# Designing a minibinder for a strand of a DUF6697 protein

How do you grip an exposed β-strand? Its backbone offers hydrogen bonds, but water can satisfy those too, and its side chains mix greasy surface with charged and polar groups. That is our problem on this target, a DUF6697 domain-containing protein from Betaproteobacteria.

Here is the target: MKAIDDLVIGELYTHDFICKTFGGDAKSGTYLPQSQQTILCGCFTNTMNPEAPDVVLVGGGPRIMRKAEKLAAQGGAIPIFMKQGTNQWEYMGKYEFIKLSKNPADFESKAIAADRNDVAAALFFHPI

And here is our starting minibinder, 90 residues long: MGEAYKRLREELKKYDPQQLDKDTVQKLVDKGQKAIVKEFGGDPDKFTAKVKKVTVNKKGIATIEIEFINKKNPKDKFLEILAFDLEKLQ

Here is the predicted structure of the unmutated complex.
Amino acid sequence: MKAIDDLVIGELYTHDFICKTFGGDAKSGTYLPQSQQTILCGCFTNTMNPEAPDVVLVGGGPRIMRKAEKLAAQGGAIPIFMKQGTNQWEYMGKYEFIKLSKNPADFESKAIAADRNDVAAALFFHPI
Amino acid sequence: MGEAYKRLREELKKYDPQQLDKDTVQKLVDKGQKAIVKEFGGDPDKFTAKVKKVTVNKKGIATIEIEFINKKNPKDKFLEILAFDLEKLQ
Repeated sequence: MKAIDDLVIGELYTHDFICKTFGGDAKSGTYLPQSQQTILCGCFTNTMNPEAPDVVLVGGGPRIMRKAEKLAAQGGAIPIFMKQGTNQWEYMGKYEFIKLSKNPADFESKAIAADRNDVAAALFFHPI
Repeated sequence: MGEAYKRLREELKKYDPQQLDKDTVQKLVDKGQKAIVKEFGGDPDKFTAKVKKVTVNKKGIATIEIEFINKKNPKDKFLEILAFDLEKLQ
């Protein structure tokens, strides 16, 4: 029985639980925890990404962008968690990756709305 | 997902994933050029779509990198990276 299959949409989980369940570099930070060549899940805040999980703004830093590009290369669906408080991550279900857009028309107004000047792309997802 | 995405997905599903390459996908993008540019690149009268890279992984996910280039100002360009699950949708 896999712990990932036991996740309940709407339930809150701790960061330690996410790290233990998914592994990889989740302890180093959130965003797109990764093990080797696989993005394992998404961990976002509405403060940084008001339209997450549907739209996730991607900063221009090379490590941040490289993870987004890795997700694009792997495709498919990932579990997404949204931060609701200190050490409280709400499971939102699995979301299918659709596109990584570097078209300014797809992210500039959203970046302004999020009070961010570091955005260079956007990830687009649909729930499944 | 917009209609151009869905249409391109249906065209891609007609191919053996091992047969997808840059030139093949470029022909499919060219067939839907206006709709694809309108959905991803902006004004179809100003931008063209050039397929830069196609990869297909072991799980049957095709990743297509499309560069949209302003015809009158080639420095005005951007990249869209689209993923298509060709086996999961069959």

Every structure and outcome we discuss is computed, and none is measured at the bench.

At the start, the binder's third strand pairs with the target's strand: binder Leu79, Ile81 and Ala83 make backbone hydrogen bonds to target Lys102, Leu100 and Ile98, respectively. We compare each design with the best so far, which we call the reference.

## L79W and A83I

We begin by enlarging two of those binder residues. Leu79 pairs with target Lys102, while Ala83 pairs with target Ile98 and rests against Phe97.

For this variant, we'd expect binding to be weaker than the reference's. It has no reliably placed complex, so we cannot read its contacts. Extra bulk may disturb the pairing, but either change could be responsible.

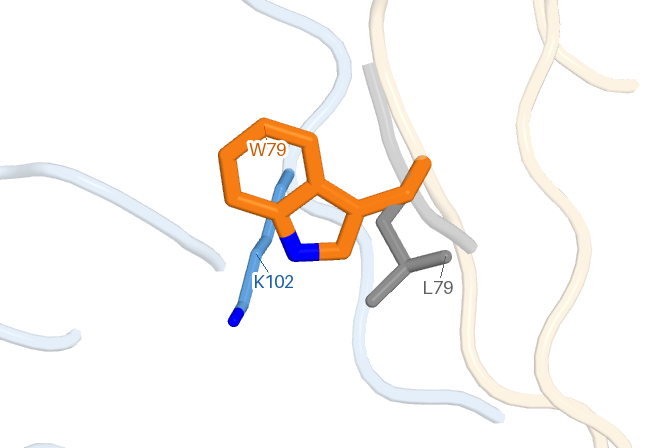
L79W is overlaid on the earlier pose near target Lys102, with the old side chain gray, the new one orange and the target blue. Throughout, dashed lines are the polar contacts of just the one model drawn; the text goes by what most predictions agree on, which may be fewer bonds.

## N57T and E80I

Binder Asn57 hydrogen-bonds to the backbone of target Gln74. Binder Glu80 forms a salt bridge with target Lys99, hydrogen-bonds to Ser101 and sits near the similarly charged Asp106.

The variant is predicted to bind more tightly than the reference, and both changes carry forward. Thr57 only grazes Gln74, Ile80 lies against Lys99 and Ser101, and binder Ala83 gains packing with target Ile98. Plausibly, nonpolar contact and relief from charge repulsion outweigh the lost polar bonds.

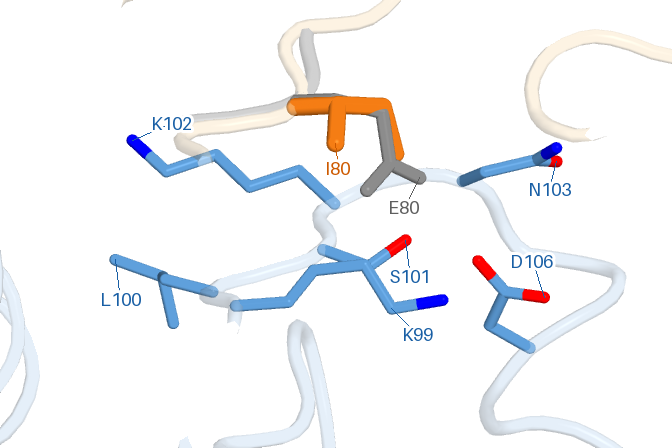
E80I appears beside target Lys99, Ser101 and Asp106.

## L79M

Now we change binder Leu79 alone, the backbone partner of target Lys102.

Should L79M be made, recognition of the target is expected to deteriorate, so leucine stays. Met79 keeps the same hydrogen bond, which leaves the loss unexplained by contacts. Perhaps the more flexible side chain supports the strand less well.

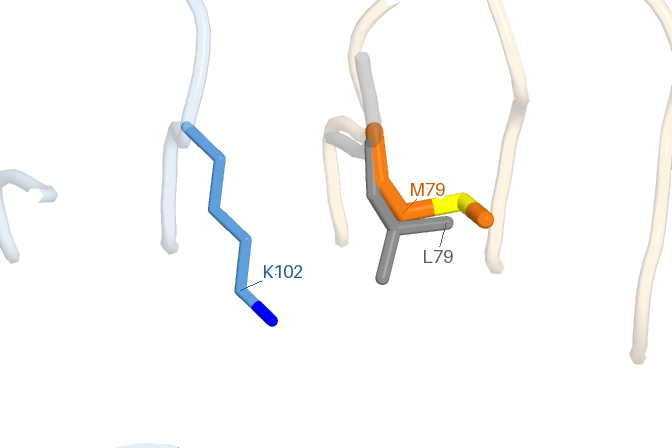
L79M is shown with target Lys102.

## I80E

Binder Ile80 rests on target Lys99 and Ser101, and here we put glutamate back.

If I80E is made, modelled binding is likely to be poorer, and we keep isoleucine. Glu80 hydrogen-bonds to Ser101 but again approaches target Asp106, this time with no salt bridge to Lys99. This design isolates position 80, and suggests that a nonpolar side chain suits it better than an acid facing another acid.

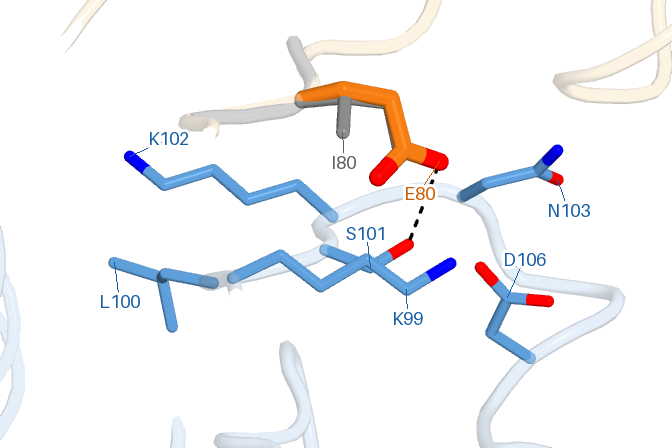
I80E is drawn with target Lys99, Ser101 and Asp106.

## M1Y and F78M

In the reference, binder Met1 touches target Ile98, and binder Phe78 covers target Lys102 and Asn103. One position gains an aromatic ring as the other loses one.

Predicted affinity for this pair: severely compromised. No dependable binding pose emerges, and the reference stands. The changes may loosen opposite ends of the interface, though we cannot divide the blame.

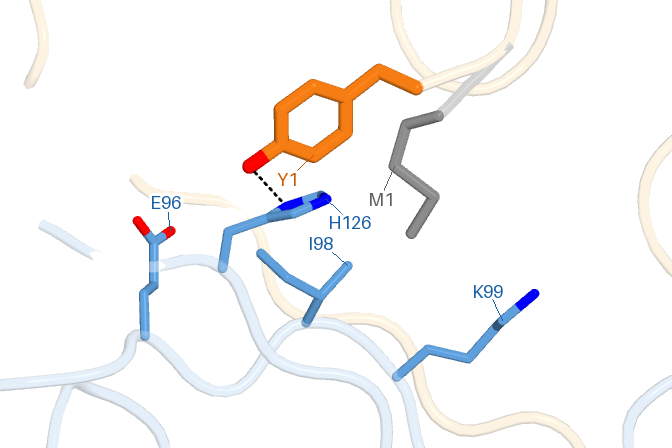
M1Y appears with target Glu96, Ile98, Lys99 and His126.

## T63V and E65D

On the binder's second strand, Thr63 hydrogen-bonds to the backbone of target Ala72, while Glu65 has no lasting contact with the target.

For this variant, we'd expect stronger binding, and it becomes the reference. Val63 now sits against target Ala73, and Asp65 remains out of contact. Valine replaces threonine's hydroxyl with a methyl, which may suit the small nonpolar alanine, and it favors strand geometry too. Still, no design separates the two changes.

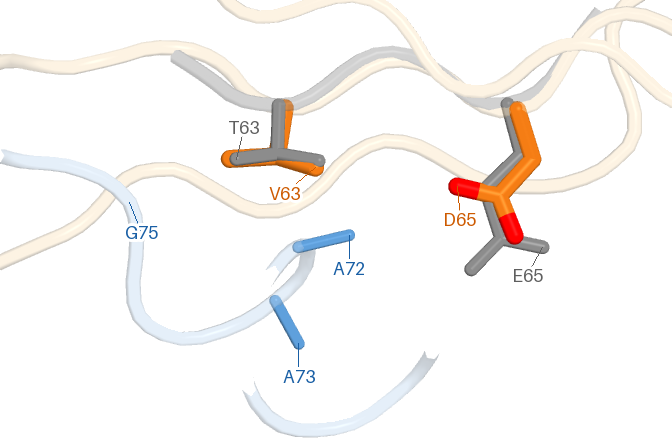
T63V and E65D are shown with target Ala72, Ala73 and Gly75.

## L79Y and I80F

Binder Leu79 now packs against target Lys102 as well as pairing with it, and Ile80 still contacts target Lys99 and Ser101. We make both binder residues aromatic.

The modelled complex holds together far less tightly than the reference, so neither change stays. We get no trustworthy pose. Neighboring strand residues point in opposite directions, so the rings might crowd both faces of the sheet.

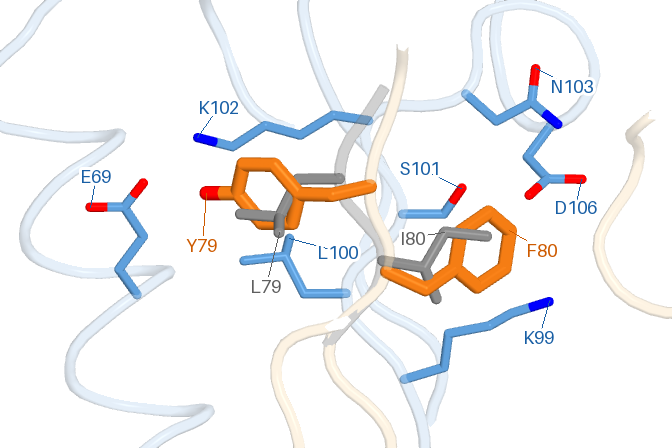
L79Y and I80F are overlaid on the earlier pose near target Lys99, Ser101 and Lys102.

## I80E and I81K

Here two binder isoleucines become charged. Ile80 meets target Lys99 and Ser101, while Ile81 nestles against target Ala72 and Leu100 and pairs with the latter's backbone.

Should both changes be made, predicted recognition will deteriorate sharply. The binder cannot be placed with confidence, and we keep the reference. Glu80 has already been unfavorable alone, and Lys81 probably adds the cost of pushing a charge onto a hydrophobic patch.

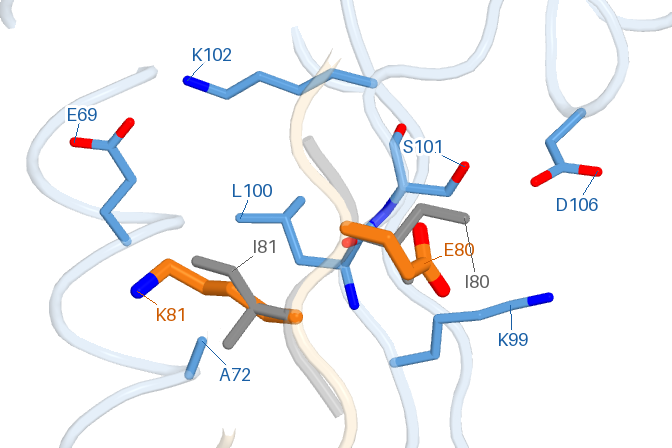
I80E and I81K are overlaid on the earlier pose near target Ala72, Lys99, Leu100 and Asp106.

## L79Y and L82M

This design replaces two binder leucines: Leu79, against target Lys102, and Leu82, against target Lys99.

With these changes, computed binding is likely to be much poorer, and the leucines remain. Tyr79 keeps both its backbone bond and its packing. Met82 only brushes target Ile98 and Lys99, although binder Ile61 gains contact with target Gly75. Looser packing at position 82 may contribute, but so may the tyrosine.

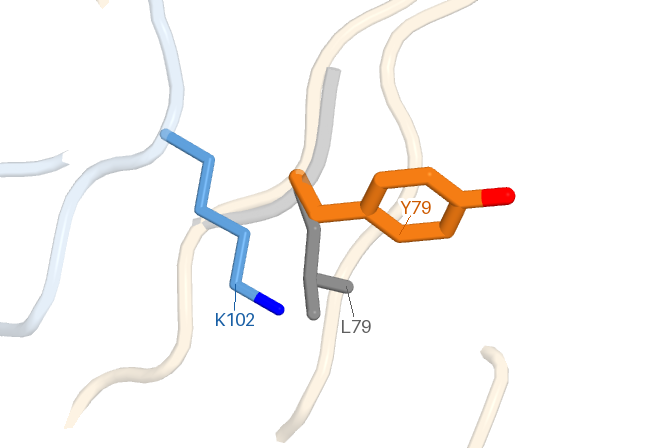
L79Y is drawn beside target Lys102.

## L79Q and L82F

We take the same leucines, on target Lys102 and Lys99, and make the first polar and the second aromatic.

Expected affinity here: greatly compromised, so the reference holds. Gln79 keeps the backbone pairing and adds a hydrogen bond to Lys102, and Phe82 still meets Lys99. Elsewhere, however, binder Phe40 loses its packing with Lys99, as does binder Ala83 with target Ile98. The larger ring may displace its neighbors, at a cost an exposed hydrogen bond would hardly repay.

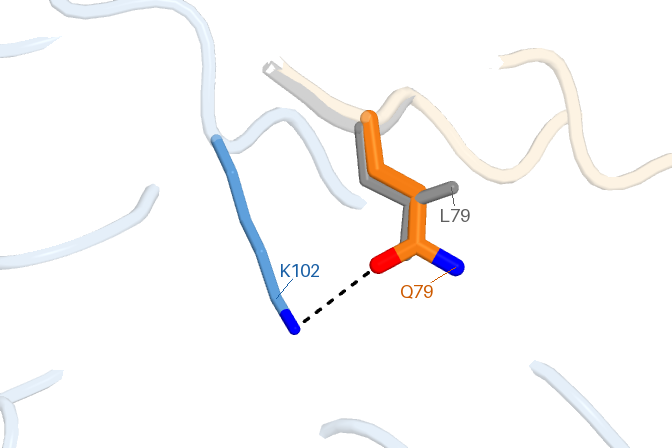
L79Q appears next to target Lys102.

## A35E

Ala35, in the binder's second helix, makes no persistent contact with the target.

For the A35E variant, we'd expect binding to be stronger than the reference's, and we carry it forward. Glu35 makes no such contact either, so the interface offers no direct explanation. An effect on the binder's own helix or overall charge is possible.

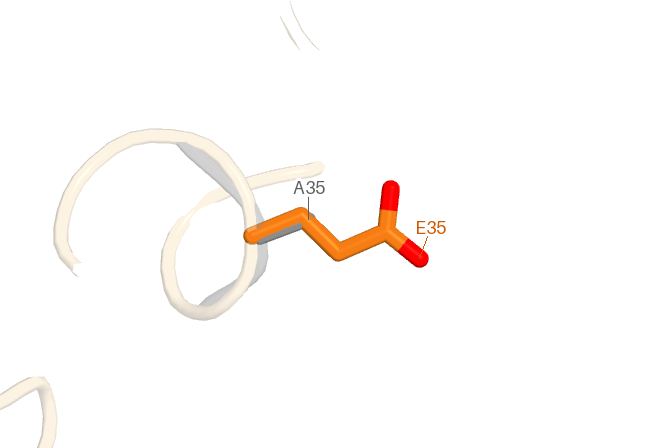
A35E is shown with no target residue near enough to draw.

## E10K

Next we reverse a charge in the binder's first helix, where Glu10 has no regular partner on the target.

The E10K variant is predicted to bind about as tightly as the reference, which we retain. Lys10 finds no partner either, and the sign of this charge seems to matter little.

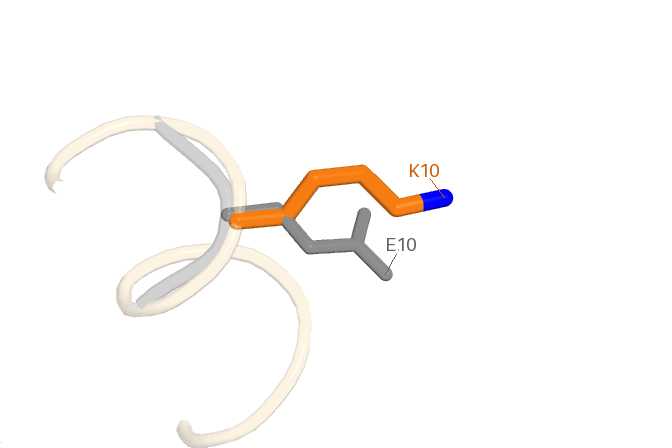
E10K appears without target residues, none being close enough.

## I61E and L79M

Binder Ile61 skims target Gly75 and Gly76, and binder Leu79 pairs with target Lys102.

Should I61E and L79M be made, recognition is predicted to deteriorate greatly, and we take neither. Glu61 hydrogen-bonds to the Gly76 backbone but comes near the negative charge of target Glu96. Met79 keeps its pairing, while binder Phe78 loses contact with Lys102. Since L79M is unfavorable alone, repulsion at position 61 may compound an existing penalty.

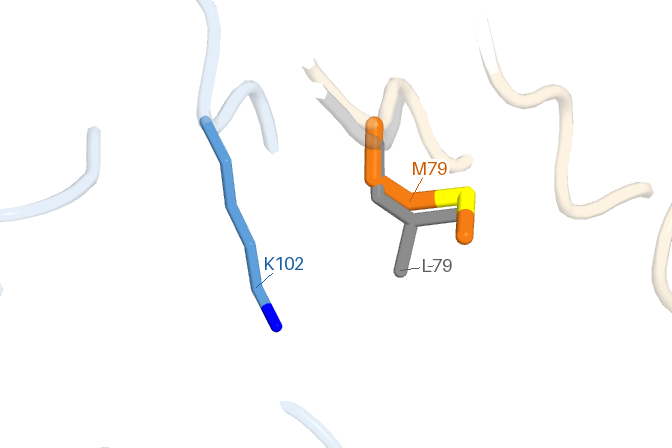
L79M is drawn alongside target Lys102.

## M1Q and A83S

Both of these changes add polarity. Binder Met1 touches target Ile98, and binder Ala83 fits against target Phe97 and Ile98, pairing with the latter.

If they are made, binding is expected to be poorer, so the reference stays. Yet Ser83 preserves alanine's contacts, and Gln1 touches Ile98 and hydrogen-bonds to target His126. Binder Tyr5 and Ile61 even gain packing with target Ile98 and Gly76, respectively. The contacts don't account for the loss, though stripping water from polar groups beside hydrophobic residues may be costly.

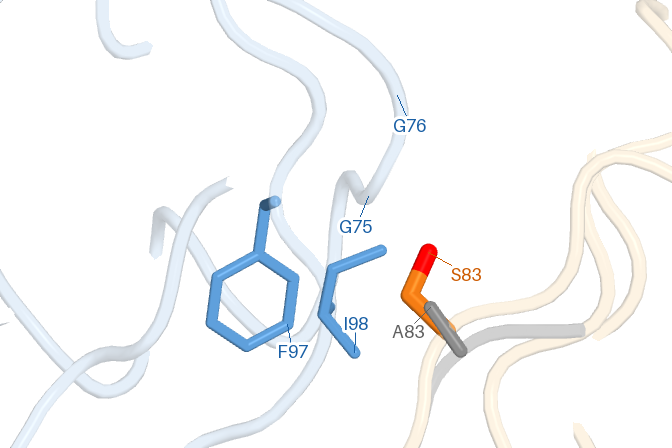
A83S is shown with target Gly75, Gly76, Phe97 and Ile98.

## T57N and E87L

Binder Thr57, lightly touching target Ala73 and Gln74, returns to asparagine. Binder Glu87, a loop residue without a steady target contact, becomes leucine.

Predicted affinity for this pair: essentially unaltered, and the reference remains. Asn57 recovers its hydrogen bond to the Gln74 backbone, while Leu87 stays unengaged. Unless the changes cancel, that bond adds little, which fits E80I driving the earlier paired gain.

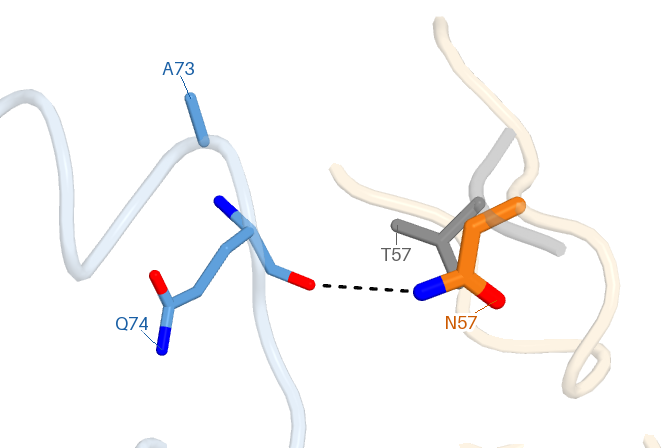
T57N appears beside target Ala73 and Gln74.

## D16P and V37T

Asp16 lies in a binder loop and Val37 in the binder's second helix. Neither consistently touches the target.

For this variant, we'd expect stronger binding than the reference's, and both changes are kept. Pro16 and Thr37 also lack steady contacts, so the cause is unclear. Proline may stiffen the loop, but we cannot credit either change alone.

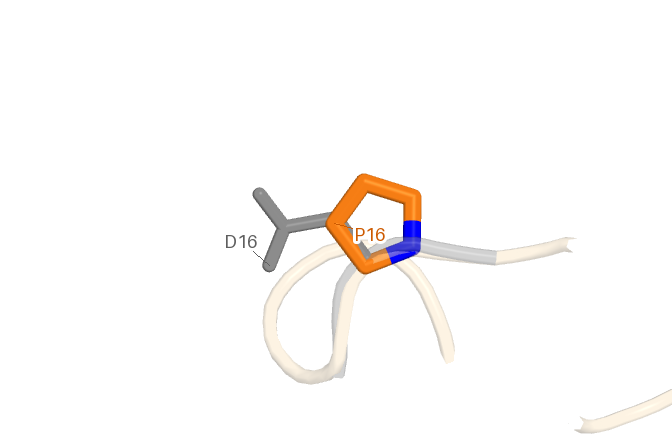
D16P is shown with no target residue within drawing range.

## What this target wants

Our best design combines D16P, A35E, V37T, N57T, T63V, E65D and E80I. It is predicted to bind far better than the start, with a confidently modelled interface.

Here is its sequence: MGEAYKRLREELKKYPPQQLDKDTVQKLVDKGQKEITKEFGGDPDKFTAKVKKVTVTKKGIAVIDIEFINKKNPKDKFLIILAFDLEKLQ

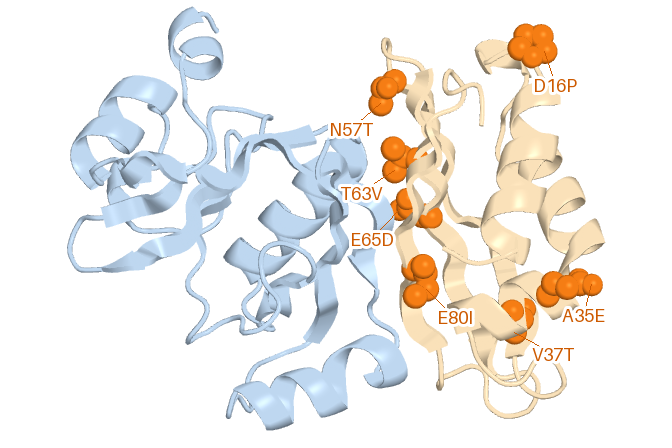
The whole final complex shows the target in pale blue, the binder in pale orange and side chains changed from the start as orange spheres.

The predictions favor backbone pairing through binder positions 79, 81 and 83, supported by nonpolar side chains of the appropriate size. They favor leucine at 79, where every design with a replacement fares worse, isoleucine at 81 against target Ala72 and Leu100, and a small alanine at 83 against target Phe97. Between them, binder Ile80 and Leu82 pack against target Lys99, a reminder that lysine offers a hydrocarbon stem as well as a charge.

Around that strand, the favored design sets binder Met1 on target Ile98 and His126, Phe40 on target Lys99, Phe78 on target Lys102 and Asn103, Ile61 on target Gly75, and Val63 on target Ala73. Binder Lys88 forms a salt bridge with target Glu96, although binder Asp85 remains near that same acid.

The predictions discourage glutamate at binder position 80, near target Asp106. With less certainty, because the changes come in pairs, they also discourage an acid at 61, a lysine at 81, polar replacements at 1 and 83, and extra bulk along the pairing strand. Overall they favor close nonpolar fit over added side-chain hydrogen bonds, and they leave room for gains away from the interface.